# Reading a Helical Surface: Grease, Charge and a Nanobody

The target is the four helix bundle protein from *Segetibacter aerophilus*, and the binder is a nanobody. The site poses a mixed chemical problem. Its helices offer greasy side chains (L17, F24, L79, A82, L86, L89), but charged ones sit among them (E76, E80, D83, E90, K93, E94). A loop running through T11 and V12 borders the patch. A binder has to cover the grease without leaving the charges poorly matched.

Every structure and every binding outcome below is a computational estimate; nothing has been measured.

Residues are numbered sequentially along each chain as shown, not by an antibody scheme.

Target: MVILGIPIHKTVTKFELQKGTKKFHVDVLKLCTYYPKNAAGYETAKQLIRAAGSVGANYRAACRGKSKADFIYKIEVVLEEADKSLYWLEISKEAELLPLSE

Starting nanobody: EVQLVESGGGLVQAGGFLRLSCELRGSTSFLVLAAWFRQAPGKEREFVAGMGLFPLYAEFVKGRFTISRDNAKSTVYLQMSSLKPEDTAIYFCARIQGPLVSVFPEAYKYWGRGTQVTVSS

Co-folded model of the target and the binder:
Amino acid sequence: MVILGIPIHKTVTKFELQKGTKKFHVDVLKLCTYYPKNAAGYETAKQLIRAAGSVGANYRAACRGKSKADFIYKIEVVLEEADKSLYWLEISKEAELLPLSE
Amino acid sequence: EVQLVESGGGLVQAGGFLRLSCELRGSTSFLVLAAWFRQAPGKEREFVAGMGLFPLYAEFVKGRFTISRDNAKSTVYLQMSSLKPEDTAIYFCARIQGPLVSVFPEAYKYWGRGTQVTVSS
């Protein structure tokens, strides 16, 4: 019954989440400058940027939602895109597409 | 077999600073994902801050604490400033299993032993 990964309690504000998701998107853009300039690098970076951008964009859309059902639906999209972002980051490291320090 | 080791706690005067560290030992993940909770005597653990794919802070933090990570050292840091007596608690680190932070202690399986922070007036 616990909703993981998304605070649904008064503990965390909409402002803090919008700030966090924006920071994530910016951090990913900076990270992508380190990808190799070949097919593996280009495609992996593209997928990561798309997923990371979707996290922020969908959270902002959820904040503008007109109903609880719409909010929940959009938050589930945020979770999906966050998981995709993690996947591409894991692939990037396992395939050695990025420096170890990043 | 993942072990979380907190350090950096201690006694400090109101208005002071502390930096807590949480090292995740035995983890094979390249991203260190962890959250900080705190528990004062007689109270339930409450969320303080977490570092998932991005940082997240409880409202009571109000910009006083900053969470950061060092993936090479498998460590998450909580820099605490402008400390108040009500910040006195045992601070626990917990491993985040998914991509996003949860504010609910029930969502976490792996916890450190905690580090005491005491803020005197």

In the starting model, CDR1 uses F30 near target L89, E90 and K93. CDR2 places L53, F54 and L56 over the greasy helix faces, while the backbone of E59 hydrogen-bonds to the backbone of target T11. CDR3 adds P99 and L100 around target L79, A82, D83 and L86. This design is the first running best.

## 1. L53->A

Q: L53, in CDR2, rests against target F24 and A82. Hypothetically, would L53->A make this binder worse at binding the target or better?

A: Worse, by prediction, so the running best stays. The model settles on no reliable placement for the variant, so its new contacts can't be read. A likely reason is size: alanine is greasy too, but offers much less surface to F24 and A82.

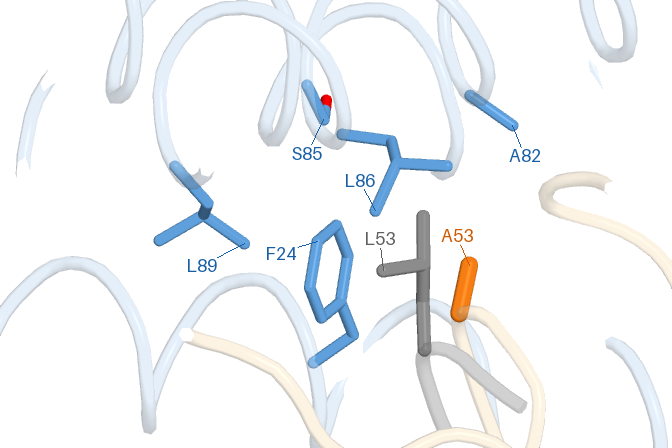
Close-up of L53->A, with the old side chain in gray, the new one in orange and target residues F24, A82, S85, L86 and L89 in blue. These views use one predicted model apiece and draw its polar contacts as dashes; the description keeps to bonds found in a majority of the models.

## 2. Y57->R with L100->W

Q: Y57, in CDR2, only grazes target T11, V12 and E16. L100, in CDR3, nestles against target L79 and A82. Is Y57->R together with L100->W expected to be affinity-enhancing or affinity-reducing?

A: Expected to be reducing; the running best is kept. The predicted pose is again too uncertain to give contacts for either new residue. Tryptophan is much bulkier than leucine and may fit poorly beside L79 and A82, but the pair can't be separated, so R57 may share the blame.

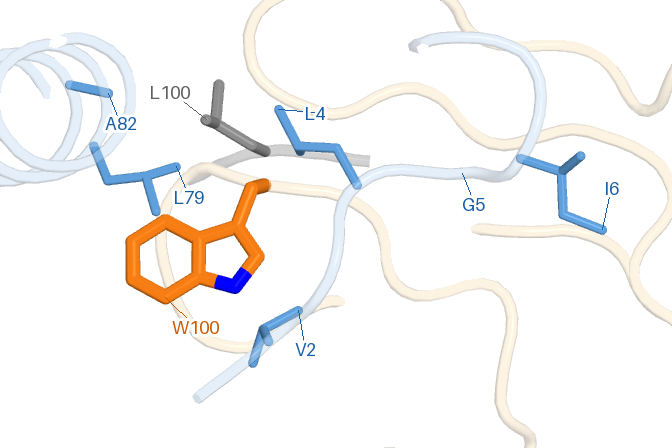
Close-up of L100->W near target V2, L4, G5, I6, L79 and A82.

## 3. F30->R with A107->I

Q: F30, in CDR1, lies against target L89, E90 and K93. A107, in CDR3, has no steady contact with the target. How would binding to the target shift if the binder took on F30->R and A107->I?

A: It would likely weaken, and the running best is unchanged. No trustworthy pose emerges. Arginine could attract E90, but it would also bring positive charge near K93 and give up the aromatic ring. That is only a possible reason, since A107->I came along with it.

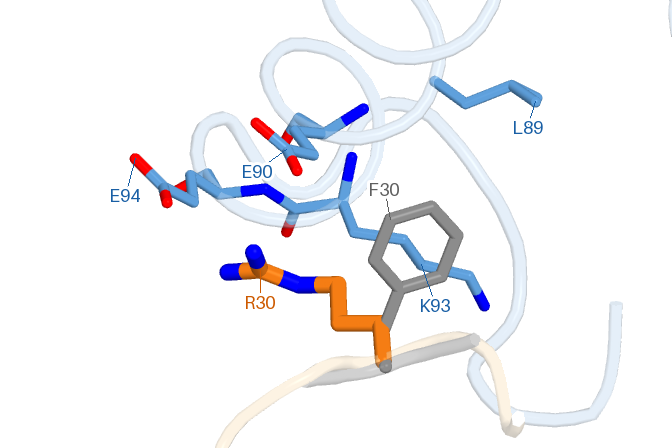
Close-up of F30->R, the variant laid onto the earlier design's pose, with target L89, E90, K93 and E94.

## 4. L31->F

Q: L31, next along CDR1, makes only slight contact with target L86 and L89. Is L31->F deleterious to binding of the target?

A: No; it is predicted to be advantageous, and the variant becomes the running best. F31 now lies against L89, E90 and K93. Nearby, S29 gains a hydrogen bond to E90 and S102 meets G5, while F30 lets go of L89 and P55 of K23. The larger aromatic side chain probably covers more of this helix than leucine did.

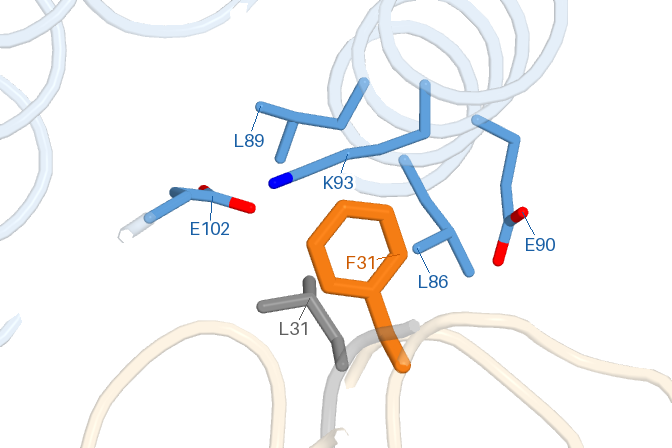
Close-up of L31->F beside target L86, L89, E90, K93 and E102.

## 5. F31->T with S102->I

Q: F31 now covers target L89, E90 and K93, and S102, in CDR3, touches target G5. Sort F31->T plus S102->I into one of three bins: stronger binder, weaker binder, or no change.

A: Weaker binder, and by a large predicted margin. The running best keeps F31 and S102. The modelled pose is not dependable enough to list new contacts. Threonine is small and has no ring, so lost coverage of the helix is a plausible cause, though S102->I may contribute.

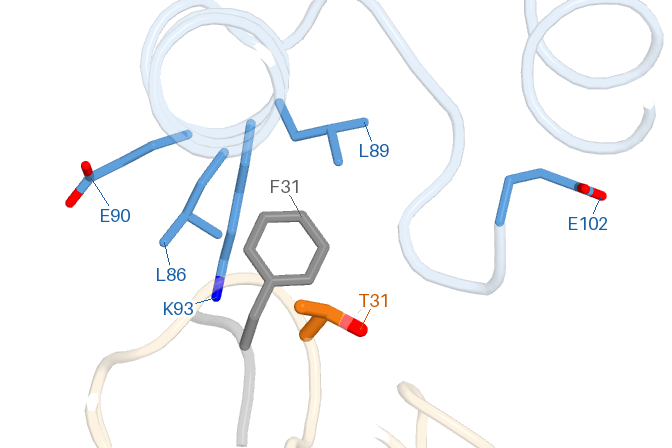
Close-up of F31->T beside target L86, L89, E90, K93 and E102.

## 6. P55->A

Q: P55, in CDR2, has no steady target contact in the running best. Tell me whether P55->A affects how the binder binds the target.

A: It doesn't appear to; the prediction is about level, and the running best is retained. A55 just brushes target G20, and S102 loses its contact with G5. With so little resting on this side chain before or after, a flat result is unsurprising.

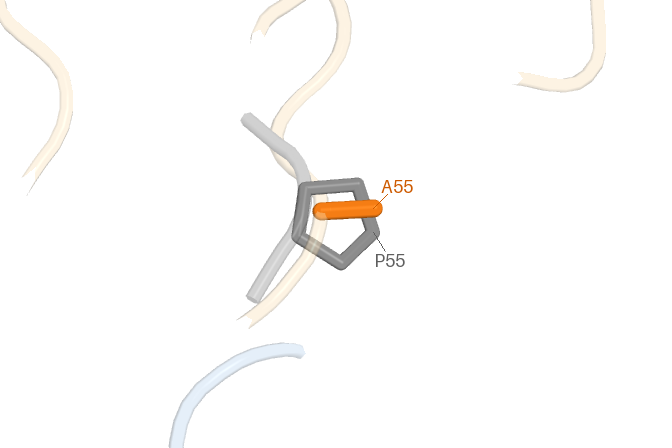
Close-up of P55->A, where no target residue is close enough to be drawn.

## 7. P99->A with S102->N

Q: Both residues are in CDR3. P99 sits against target A82, D83 and L86, and S102 against target G5. Hypothetically, would P99->A and S102->N make this binder worse at binding the target or better?

A: Better, according to the prediction, and both substitutions carry forward. A99 keeps A82 and L86 but drops D83, N102 has no steady contact, and L33 of CDR1 now reaches L86. The contacts don't clearly explain the gain, and nothing here shows which substitution brings it.

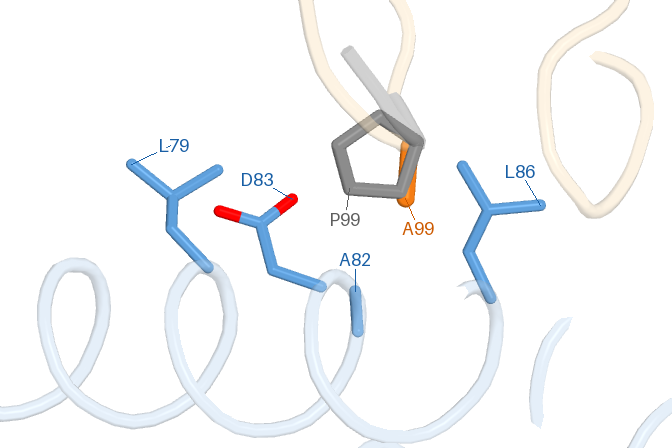
Close-up of P99->A near target L79, A82, D83 and L86.

## 8. I96->L with G98->R

Q: I96, in CDR3, has no steady target contact, while nearby G98 lightly touches target D83 and L86. Is I96->L with G98->R expected to be affinity-enhancing or affinity-reducing?

A: Expected to be enhancing, so this pair joins the running best. R98 forms a salt bridge with D83 and also lies along L79; L96 still has no steady contact. Opposite charges meeting at D83 offer a natural explanation, although the two substitutions arrive together.

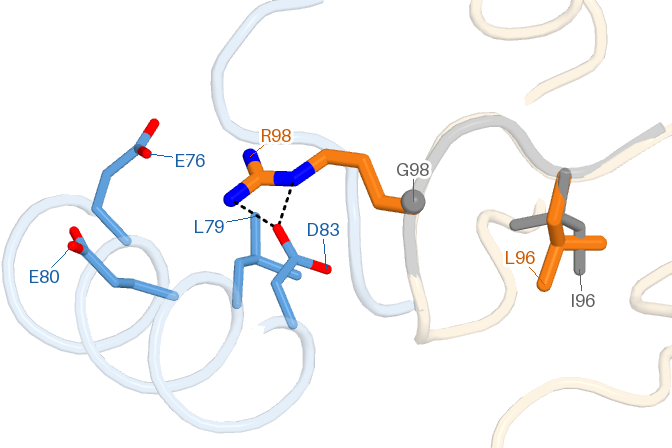
Close-up of G98->R and I96->L near target E76, L79, E80 and D83.

## 9. A58->V

Q: A58, in CDR2, has only a light contact with target T11. How would binding to the target shift if the binder took on A58->V?

A: It would probably not shift, and the running best stays in place. V58 presses more firmly on T11, but F47 and V103 both lose T11, while V103 and F104 pick up target H9. The extra grease at position 58 seems to be offset by this reshuffling.

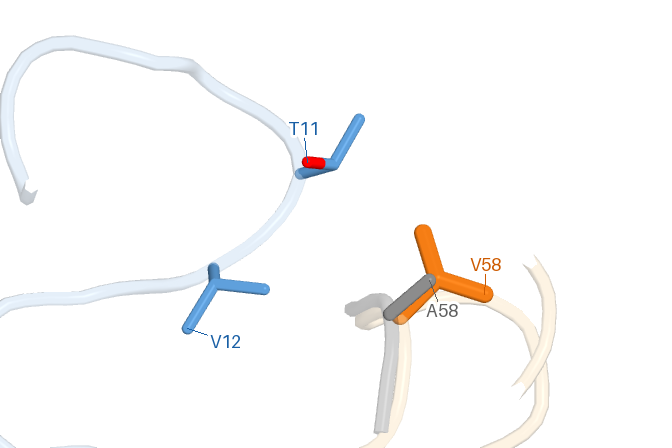
Close-up of A58->V near target T11 and V12.

## 10. R98->M with E106->M

Q: R98 pairs its charge with target D83 and lies along L79. E106, also in CDR3, has no steady target contact. Is R98->M with E106->M deleterious to binding of the target?

A: Yes, it is predicted to be deleterious, and the running best keeps R98 and E106. M98 still covers L79 but has no charge to offer D83. M106 brushes L4, and A99 regains D83. Loss of the salt bridge is the likeliest reason, with the caveat that E106 changed too.

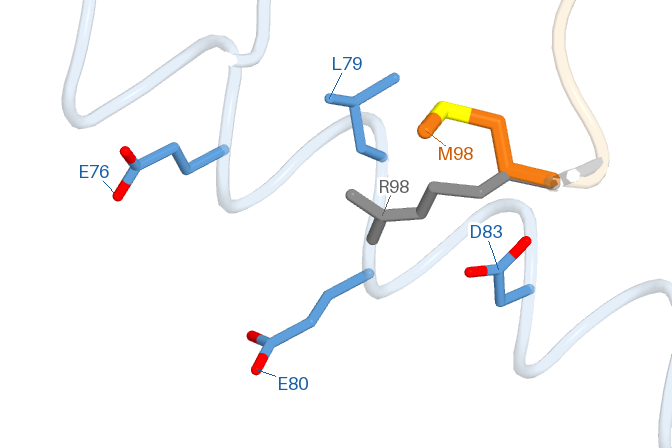
Close-up of R98->M near target E76, L79, E80 and D83.

## 11. F30->H with F31->Y

Q: In CDR1, F30 makes a backbone hydrogen bond to target E90 and rests on K93. F31 covers L86, L89, E90 and K93, with a backbone hydrogen bond of its own to E90. Sort F30->H plus F31->Y into one of three bins: stronger binder, weaker binder, or no change.

A: Stronger binder, in the model's estimate, and the pair enters the running best. H30 keeps the backbone bond and now contacts E90, K93 and E94. Y31 holds the same four residues but loses its backbone bond. Elsewhere, F54 gains L17 and L100 loses I6. Both new side chains keep a ring and add polarity, which may suit a surface that mixes grease and charge; their separate shares are unknown.

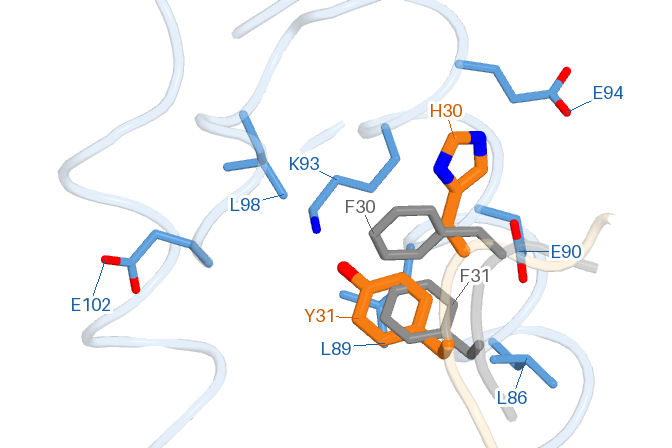
Close-up of F31->Y and F30->H near target L86, L89, E90, K93, E94, L98 and E102.

## 12. V103->G with F104->Q

Q: V103, in CDR3, sits on target T11, and its neighbor F104 has no steady contact. Tell me whether V103->G and F104->Q affect how the binder binds the target.

A: They don't appear to; predicted binding is about the same, and the running best is not replaced. G103 only skims P7, and Q104 only skims V2. The T11 contact from V103 seems to contribute little, unless the two substitutions mask each other.

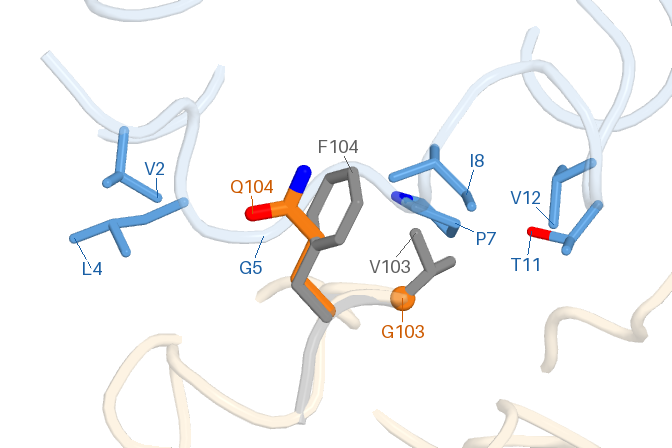
Close-up of V103->G and F104->Q near target V2, L4, G5, P7, I8, T11 and V12.

## 13. L53->Q

Q: L53 now covers target F24, A82 and L86. Hypothetically, would L53->Q make this binder worse at binding the target or better?

A: Worse, and the predicted drop is large, so L53 stays in the running best. Q53 still lies on F24 and A82 and even gains hydrogen bonds to S85 and to the backbone of A82, but it loses L86. Glutamine's polar end is probably a poor trade for leucine's grease here, whatever the new hydrogen bonds add.

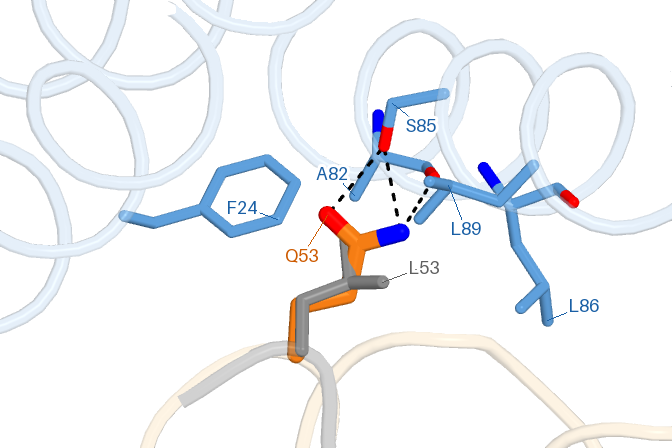
Close-up of L53->Q near target F24, A82, S85, L86 and L89.

## 14. Y31->V with V103->E

Q: Y31 covers target L86, L89, E90 and K93, and V103 rests on target T11. Is Y31->V with V103->E expected to be affinity-enhancing or affinity-reducing?

A: Expected to be reducing; the running best holds. V31 keeps L86 and K93 and makes a backbone hydrogen bond to E90, but loses L89. E103 hydrogen-bonds to T11, including its backbone, while F47 lets T11 go. The smaller, ringless side chain at 31 is a reasonable suspect, though not an isolated one.

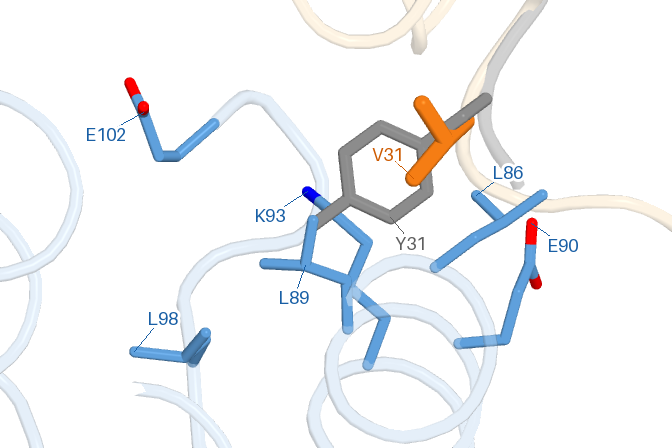
Close-up of Y31->V near target L86, L89, E90, K93, L98 and E102.

## 15. S29->Y

Q: S29, in CDR1, makes faint contact with target E90. How would binding to the target shift if the binder took on S29->Y?

A: It would probably not shift, and the running best stands. Y29 lies more fully against E90, and Y31 gains a backbone hydrogen bond to E90 and another to the backbone of E102. Y31 also loses L86, however, so greasy contact given up may cancel what is gained.

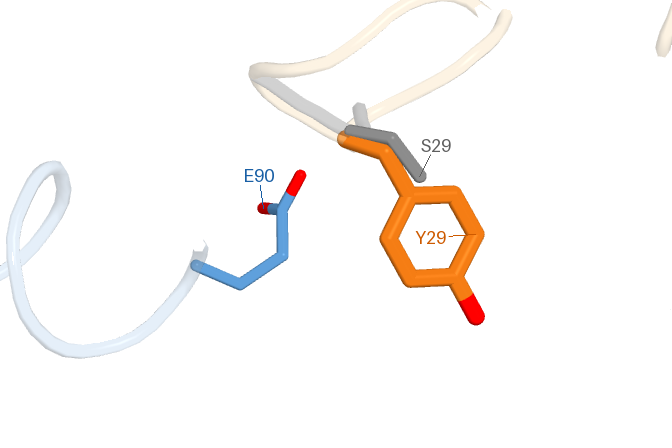
Close-up of S29->Y beside target E90.

## 16. H30->F with R98->G

Q: H30 contacts target E90, K93 and E94 and makes a backbone hydrogen bond to E90. R98 forms salt bridges with target E76, E80 and D83 and lies along L79. Is H30->F with R98->G deleterious to binding of the target?

A: Yes, deleterious by prediction, and the running best keeps H30 and R98. F30 retains only K93, and G98 has just a trace of contact with D83. Removing the positive charge from an acidic cluster probably hurts, but the change at 30 could also matter.

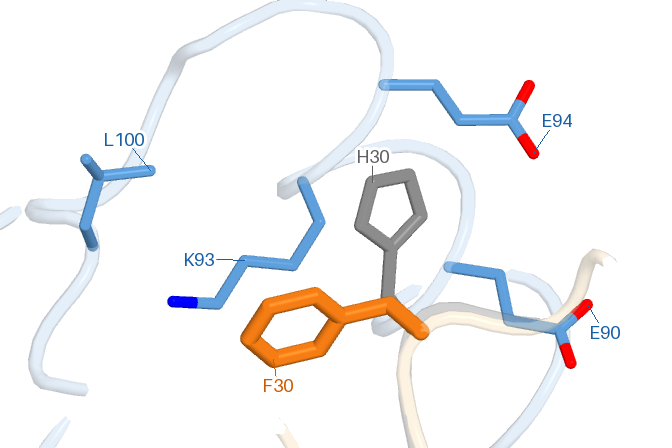
Close-up of H30->F near target E90, K93, E94 and L100.

## 17. Y31->S with Y57->F

Q: Y31 spans target L86, L89, E90 and K93, while Y57 lightly meets target T11 and V12. Sort Y31->S plus Y57->F into one of three bins: stronger binder, weaker binder, or no change.

A: Weaker binder, with a large predicted loss; the running best is unaltered. S31 has only marginal contact with L86 and K93, and H30 loses both its backbone hydrogen bond and its packing against E90. F57 touches the same residues as lightly as Y57 did. The loss of tyrosine's bulk is the likelier cause.

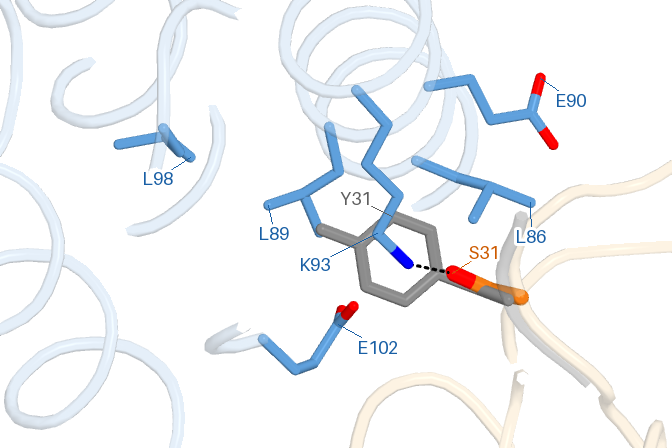
Close-up of Y31->S near target L86, L89, E90, K93, L98 and E102.

## 18. Y31->F with V103->I

Q: Y31 still covers target L86, L89, E90 and K93, and V103 sits on target T11. Tell me whether Y31->F and V103->I affect how the binder binds the target.

A: They seem to: predicted binding weakens, and the running best remains. F31 reaches the same four residues, while I103 makes only loose contact with T11 and V12. The contacts leave the result largely unexplained, and neither substitution can be singled out.

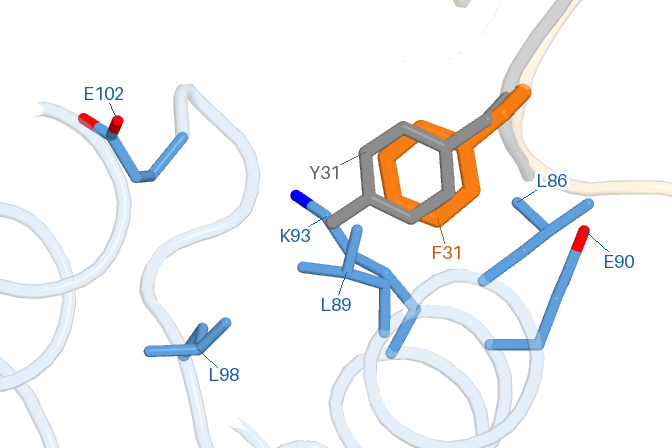
Close-up of Y31->F near target L86, L89, E90, K93, L98 and E102.

## The final design

The overall best is the running best set by F30->H with F31->Y. Relative to the start it carries H30, Y31, L96, R98, A99 and N102, and it is predicted to bind far better.

Final nanobody: EVQLVESGGGLVQAGGFLRLSCELRGSTSHYVLAAWFRQAPGKEREFVAGMGLFPLYAEFVKGRFTISRDNAKSTVYLQMSSLKPEDTAIYFCARLQRALVNVFPEAYKYWGRGTQVTVSS

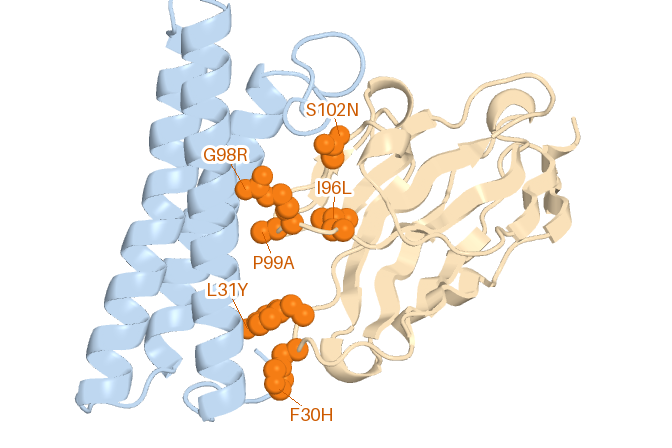
The whole final complex, with the target in pale blue, the binder in pale orange and the side chains that differ from the start as orange spheres.

## What this target wants from a binder

At position 53, the predictions favor a leucine-sized greasy side chain against F24, A82 and L86. Alanine is too small and glutamine too polar, even with new hydrogen bonds.

At position 31, they favor a large aromatic over L86, L89, E90 and K93. Phenylalanine beats leucine on its own, and variants carrying threonine, valine or serine all fall back. Tyrosine looks best in the company of H30, but its edge over phenylalanine is never isolated. Histidine at 30 suits the E90, K93 and E94 neighborhood in the model, with the same caveat.

At position 98, a positive charge facing E76, E80 and D83 is favored. Arginine arrives with a gain, and both variants that remove it lose, though always alongside another substitution.

Positions 29, 55 and 58 look tolerant of the single changes tried, and 103 and 104 tolerate a joint change to glycine and glutamine. The benefit of A99 with N102 is real in the predictions but unexplained. L100 is best left alone on present evidence, which is one paired variant.

What to avoid, then, is shrinking the side chains at 53 and 31, putting polar groups against the F24 and A82 patch, or leaving the acidic cluster without a positive partner. A new hydrogen bond is not proof of a better design: here it can accompany a predicted loss.